Binding the surface loops of a Blastococcus colisei polyketide cyclase family protein

The site on this target, a polyketide cyclase/dehydrase/lipid transport protein from Blastococcus colisei, is made of loops that mix hydrophobic side chains with acidic groups and exposed backbone. A binder has to cover the oily patches without leaving the polar atoms between them unpartnered. All structures and binding effects described here are a prediction model's estimates, and none was measured.

Target sequence: MAAEETVRCTNAAGFSVAHPADWSVNRGDVLPGCSWFAAEPFTVPEASDVRLADITLSVQPGTDLFARWPDEIARSTVEVGGRPALRVEQVTGPGFYPEGTPITTYVVDLGPARDGDEVLVADTVGLPGSDHDRNVEVLDAMMASLALDGAGRV

Starting binder, a 69-residue minibinder: SSMKERILFLIFYLFAFLMMNGSPEIQEKAKEIMDIVLNNDLSEEELFKYLKEMEEVYKLYIEEKKKKQ

This is the structural model for those sequences.
Amino acid sequence: MAAEETVRCTNAAGFSVAHPADWSVNRGDVLPGCSWFAAEPFTVPEASDVRLADITLSVQPGTDLFARWPDEIARSTVEVGGRPALRVEQVTGPGFYPEGTPITTYVVDLGPARDGDEVLVADTVGLPGSDHDRNVEVLDAMMASLALDGAGRV
Amino acid sequence: SSMKERILFLIFYLFAFLMMNGSPEIQEKAKEIMDIVLNNDLSEEELFKYLKEMEEVYKLYIEEKKKKQ
């Protein structure tokens, strides 16, 4: 079979990733472009707190994100874009998401930036009706393709 | 599923959760949102707004739970 067709997109926060060519990506009206990725079209404004996209990437302050996560069931140390990273798996308890919702998250240590240390957080939340196994595979491939442009990084 | 379906799912889920677990005040706030969602033909963008409002009610529930002494 032919290889899966991908395209790259660049986020103004200083990274690029390759994603499936037939996925939809946010326009950049609210968040930087290359932050929200979904297998199907969407029209909602990208927003920070709700994980409606199949895959979400964001740059955040490098604080306690490397601490143990709520409902964490597994973690591994990996390298992403030449940087130290964690790959964390969670299965949520009852709360904001239905009990038993699987979440896979990468936390990539971006090191110092102009405003202190930063991390890239890339996640997929396995809401009912989503194809979580497929989304995890895409997330893993996106992380394997991650490139940091180095602007503002030391 | 479509983004609109995901939004509706979460609104319904949070409503059910808050009705089962919330105080009468929390239940009333959740009902107000659900009444609007059920009685109107809302666009995807409008539904997203009400999902965010239901999320705020969930946060109030969490605050009340933390204050319980």

The binder met the target with its first and third helices. Each variant was made from the running best and compared with it.

The first variant combined R6I and E55L. Binder Arg6 had formed a salt bridge with target Asp54 and a hydrogen bond to the backbone of target Leu52, while binder Glu55 lay against target Phe96, near the like charge of Asp49. Predicted binding was much weaker, and no reliable pose emerged. Losing the arginine's polar links may have outweighed any relief of charge repulsion.

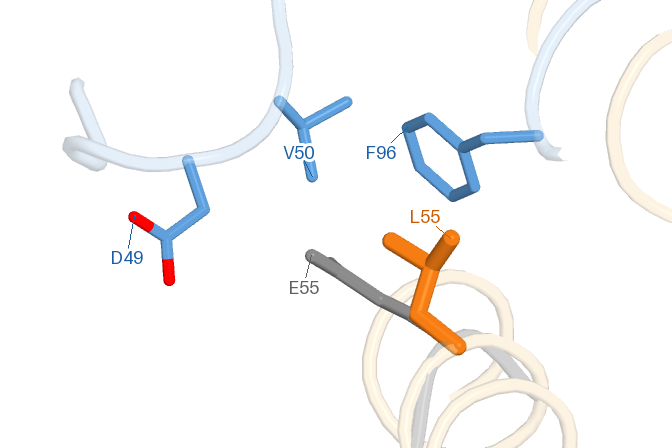
E55L laid onto the earlier pose near target Asp49, Val50 and Phe96, with the old side chain gray, the new one orange and target residues blue. In every panel, a dashed line is a polar contact in that particular model; only those that persist from model to model count as bonds in the text.

I7A and L10I altered the first helix, where Ile7 had touched target Leu52, and Leu10 target Tyr97 and Leu127. Predicted binding was essentially unchanged, so neither was kept. Ala7 still reached target Leu52, and Ile10 traded Tyr97 for Val50. Binder Met3 and Arg6 also gained contacts, which may have offset the smaller side chain.

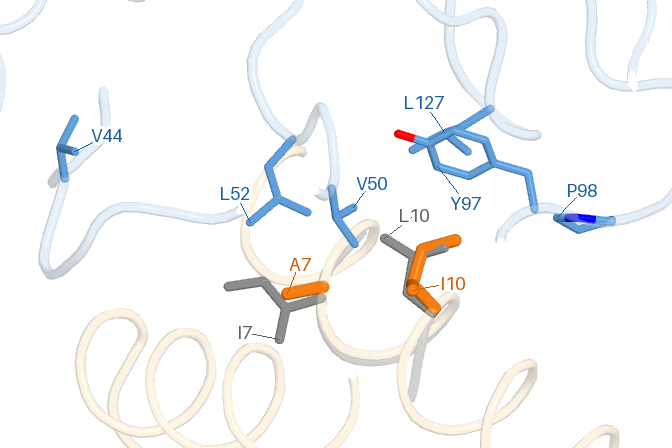
L10I and I7A among target Val50, Leu52, Tyr97 and Leu127.

Y13F and F48Y removed one hydroxyl and added another. Binder Tyr13 had hydrogen-bonded to the backbone of target Gly95 and Tyr97 and lain against Pro98; binder Phe48 had covered target Val44, Pro45 and Leu52. The pair was predicted to weaken binding greatly, leaving the pose uncertain. Phenylalanine cannot make the side-chain hydrogen bonds at 13, and a hydroxyl at 48 may suit its oily surroundings poorly.

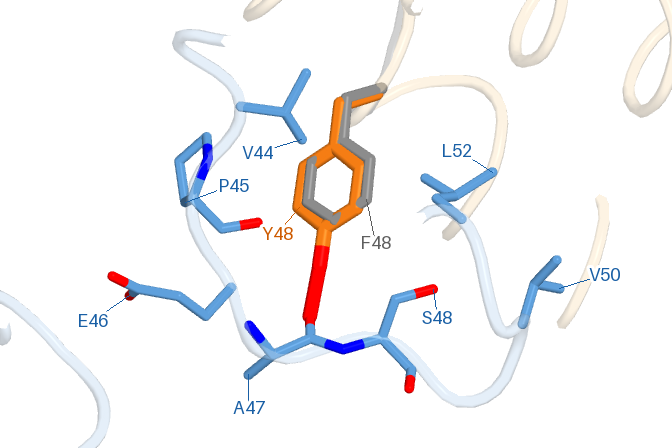
F48Y beside target Val44, Pro45 and Leu52.

F9V and Y13D replaced two binder rings: Phe9, which had rested on target Pro98 and Pro128, and Tyr13 at the Gly95 loop. Predicted binding fell sharply, with no dependable placement of the binder. Both replacements offer the prolines less surface, and aspartate cannot donate a hydrogen bond to a backbone carbonyl.

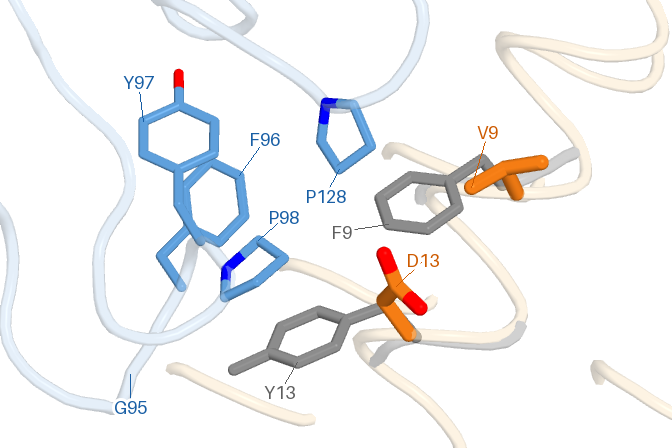
Y13D and F9V laid onto the earlier pose by target Gly95, Tyr97, Pro98 and Pro128.

R6K and K52L changed the arginine paired with target Asp54 and a binder lysine that only grazed target Ala47. Predicted binding was stronger, and this variant became the running best. Lys6 preserved both the salt bridge and the backbone hydrogen bond, while binder Leu52 just brushed target Ser48. Such similar contacts do not explain the gain.

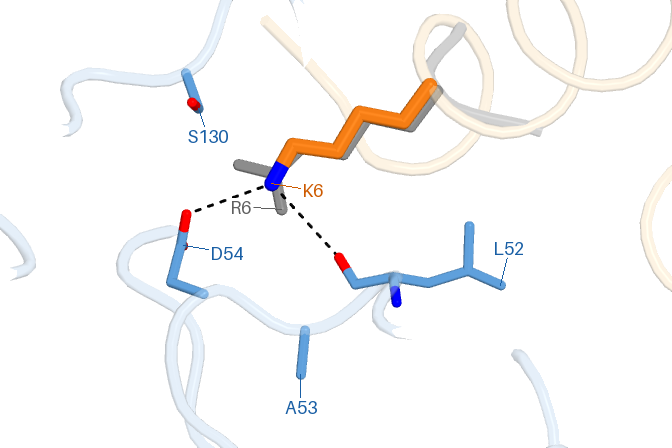
R6K next to target Leu52 and Asp54.

F48V and E55Y were both on the third helix, where Phe48 had spanned target Val44, Pro45, Ser48 and Leu52, and Glu55 had touched target Phe96. They were predicted to weaken binding substantially. Val48 kept only target Val44 and Leu52, although Tyr55 reached Asp49 as well as Phe96. Binder Met3 and Glu44 each lost a contact too, suggesting that the smaller residue loosened the fit along this loop.

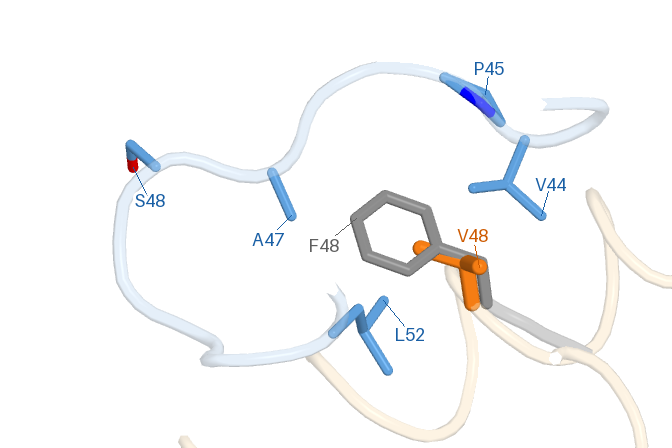
F48V facing target Val44, Pro45, Ser48 and Leu52.

In the variant with F17W and E44F, the outgoing binder residues were Phe17, which lay on target Gly95, and Glu44, which hydrogen-bonded to target Thr43 and touched Val44. Predicted binding was far weaker, and the complex could not be modelled with confidence. Phe44 would forfeit the hydrogen bonds, and tryptophan may be too bulky against the glycine.

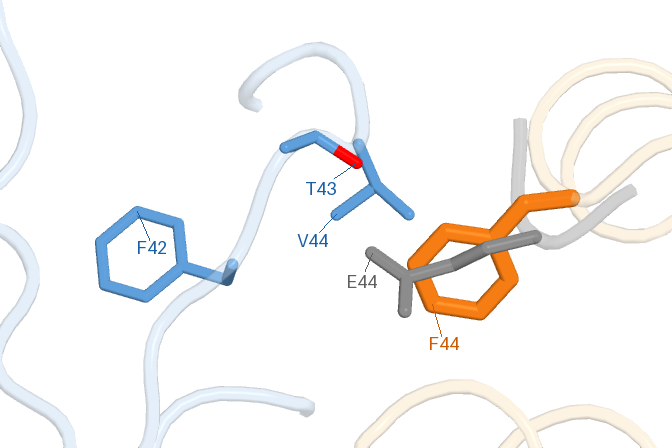
E44F near target Phe42, Thr43 and Val44.

E44Q and Y58M changed that same glutamate along with binder Tyr58, which had covered target Gly95 and Phe96 and hydrogen-bonded to the Phe96 backbone. This pair was predicted to weaken binding. Gln44 scarcely reached Thr43, Met58 kept the packing without the hydrogen bond, and binder Phe17 left Gly95. New hydrogen bonds from binder Glu55 to target Ser48 and Asp49 apparently did not compensate.

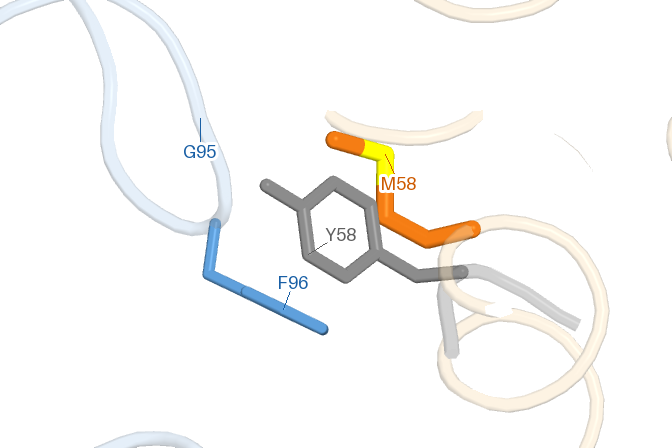
Y58M against target Gly95 and Phe96.

K6M and F48V replaced the binder's link to target Asp54 and Leu52 and its ring over the Val44 loop. The result was much weaker predicted binding. Met6 lost both polar bonds and lay on target Leu127, Val48 touched only Pro45, and binder Met3 and Glu44 again lost contacts. Both variants containing Val48 fared badly, which casts suspicion on it, though it was never tried alone.

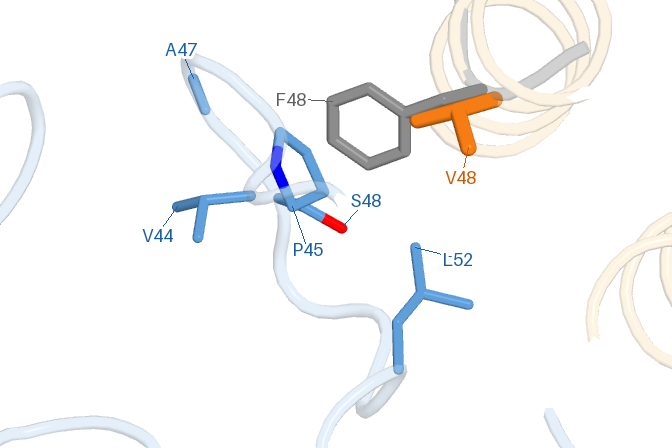
F48V with target Val44, Pro45, Ala47, Ser48 and Leu52.

L14I and Y58I changed two binder residues that lay against target Phe96, with Tyr58 also bonded to its backbone. Predicted binding dropped steeply, and no trustworthy pose was found. Isoleucine branches close to the main chain, so it may fit that ring less well, and it cannot replace the tyrosine's hydrogen bond.

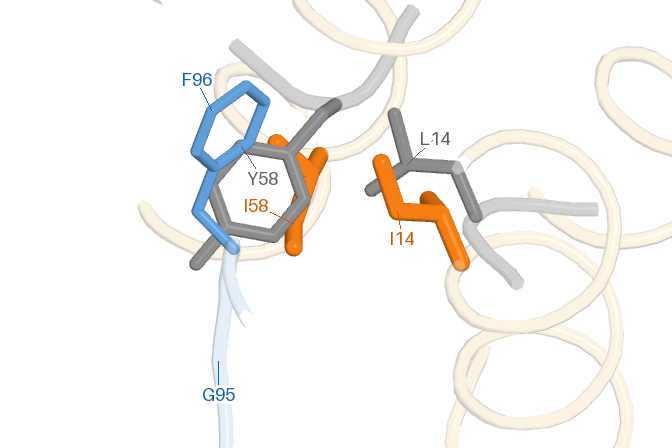
Y58I and L14I around target Gly95 and Phe96.

F9M and E44V exchanged the binder ring on target Pro98 and Pro128 and the glutamate bonded to target Thr43. Together they were predicted to weaken binding severely, and the binder's position was unresolved. Methionine lacks a flat face for the prolines and valine has no polar group for the threonine; either could be responsible.

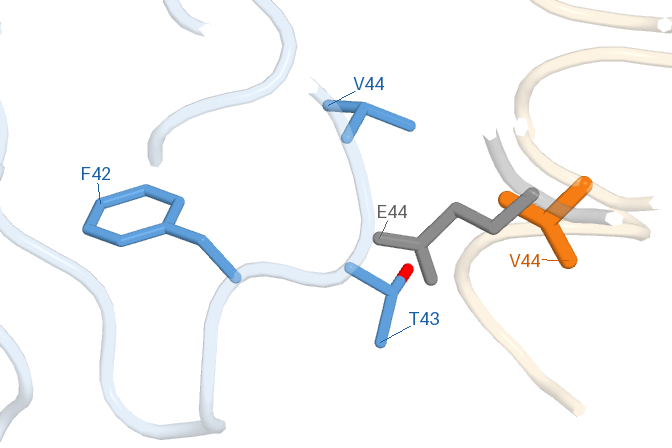
E44V alongside target Phe42, Thr43 and Val44.

L10M and Y13H came next. In the running best, binder Leu10 touched only target Leu127, and Tyr13 lay along target Gly95 to Pro98, making backbone hydrogen bonds. The mutations were predicted to strengthen binding, and both were carried forward. Met10 reached target Val50, Tyr97 and Leu127, while His13 bonded to the backbone of Gly95 and Phe96 and rested on Tyr97 and Pro98. Elsewhere, binder Glu55 gained a hydrogen bond to target Ser48, and Glu44 lost its bond to the Thr43 backbone. Flexible methionine plausibly filled the space between loops better. Histidine, like tyrosine but unlike phenylalanine or aspartate, combines a ring with a hydrogen-bond donor.

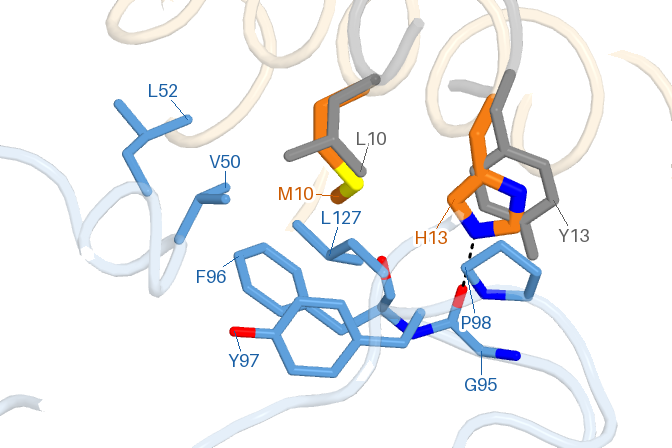
Y13H and L10M among target Val50, Gly95, Phe96, Tyr97, Pro98 and Leu127.

S2V and L51I changed a binder serine that barely met target Glu40 and a leucine lying on target Val50 and Leu52. Predicted binding was stronger, making this the running best. Val2 settled against Glu40, Ile51 kept only Val50, and binder Phe48 extended to target Ala47. Added packing at the edge of the site may have helped, though the two mutations' shares are unknown.

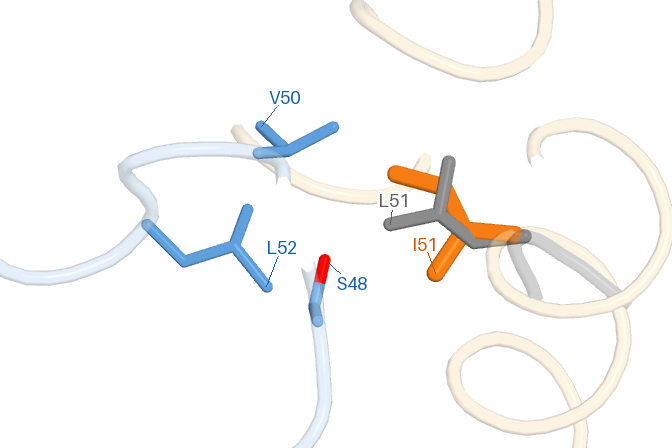
L51I near target Ser48, Val50 and Leu52.

E55L and Y58V followed. By now binder Glu55 hydrogen-bonded to target Ser48 and the Asp49 backbone and touched Val50 and Phe96, while Tyr58 still bonded to the Phe96 backbone. Predicted binding was greatly weakened, without a credible pose. Neither new side chain can hydrogen-bond, which probably mattered more than removing the charge near Asp49.

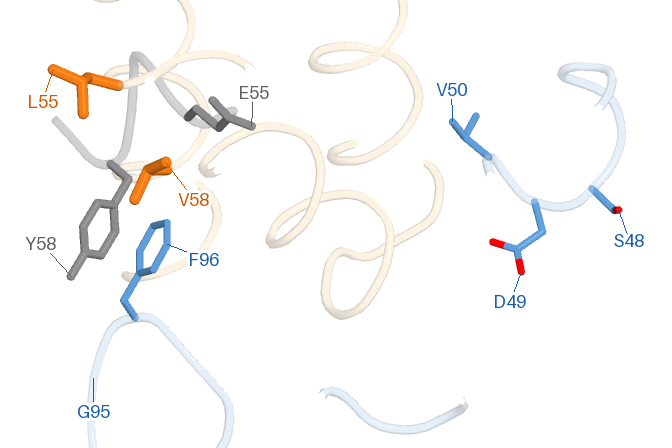
E55L and Y58V by target Ser48, Asp49, Val50, Gly95 and Phe96.

F17Y and I51S put hydroxyls where binder Phe17 had rested on target Pro94 and Gly95, and Ile51 on target Val50. A large loss of binding was predicted, with the pose in doubt. Serine would likely leave Val50 uncovered, and the tyrosine hydroxyl may have lacked room or a partner.

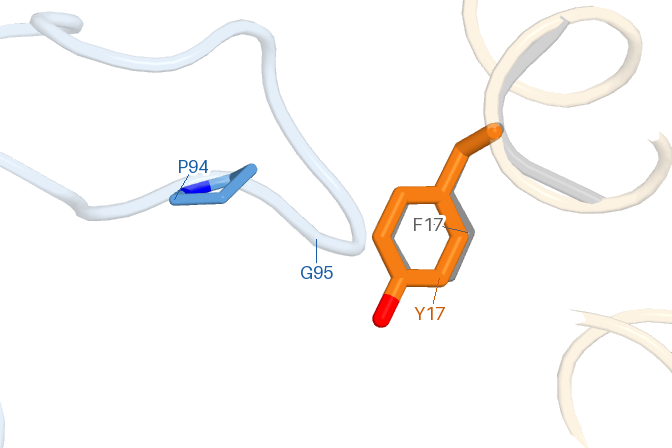
F17Y laid onto the earlier pose at target Pro94 and Gly95.

I7W and E55Y enlarged binder Ile7, which touched target Leu52, and Glu55, which bonded to target Ser48 and Asp49. Predicted binding was far weaker, and no convincing pose remained. Position 7 had accepted alanine but may lack space for tryptophan, and tyrosine may be unable to reproduce the glutamate's bonds.

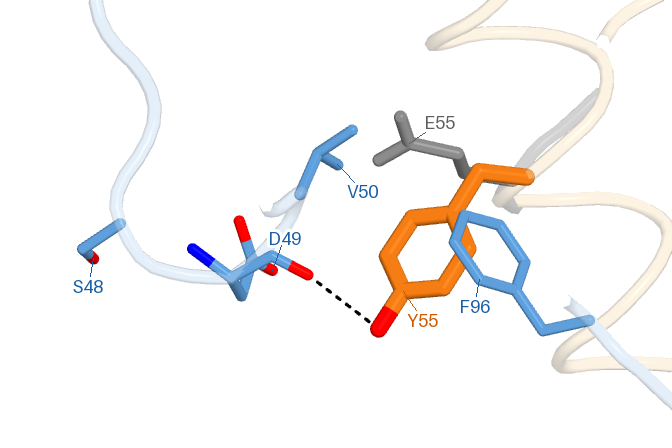
E55Y beside target Ser48, Asp49, Val50 and Phe96.

The best design overall carried S2V, R6K, L10M, Y13H, L51I and K52L. Its predicted binding was much stronger than that of the starting binder, and its interface was modelled with confidence.

Final binder: SVMKEKILFMIFHLFAFLMMNGSPEIQEKAKEIMDIVLNNDLSEEELFKYILEMEEVYKLYIEEKKKKQ

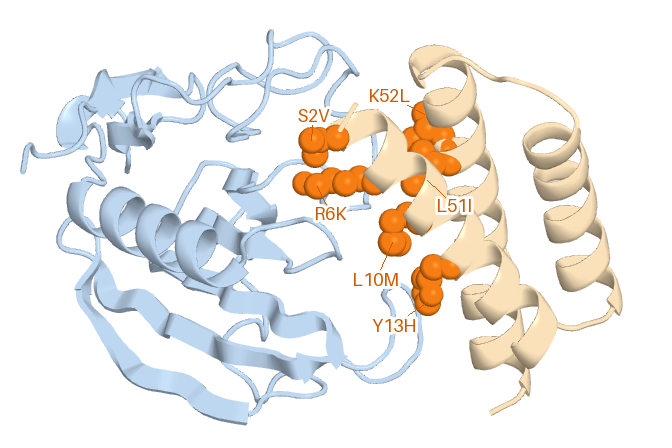
The final complex, with the target pale blue, the binder pale orange and the side chains that differ from the start as orange spheres.

Mutations always came in pairs, so preferences at single positions remain inferences. On the binder's first helix, the predictions favor a positive charge at 6 for target Asp54, a flexible hydrophobic residue at 10 between target Val50, Tyr97 and Leu127, and a hydrogen-bond-donating ring at 13 for the Gly95 to Tyr97 backbone. They also favor keeping Phe9 and Phe17 on the target's prolines and Leu14 on target Phe96, with Met3 and a modest hydrophobic side chain at 7 on target Leu52, and Val2 at the edge.

On the third helix, they favor Phe48 across the target's Val44 loop, an aliphatic residue at 51 on target Val50, and Tyr58 at the Phe96 backbone. Glu55 appears worth keeping despite its nearness to target Asp49, which formed a salt bridge with binder Lys59 in the final model. Glu44 also outperformed its replacements, though its hydrogen bonds were absent by the end. The predictions argue against shrinking the phenylalanines, introducing tryptophan at 7 or 17, and trading the polar groups at 6, 13, 44, 55 or 58 for purely hydrophobic ones.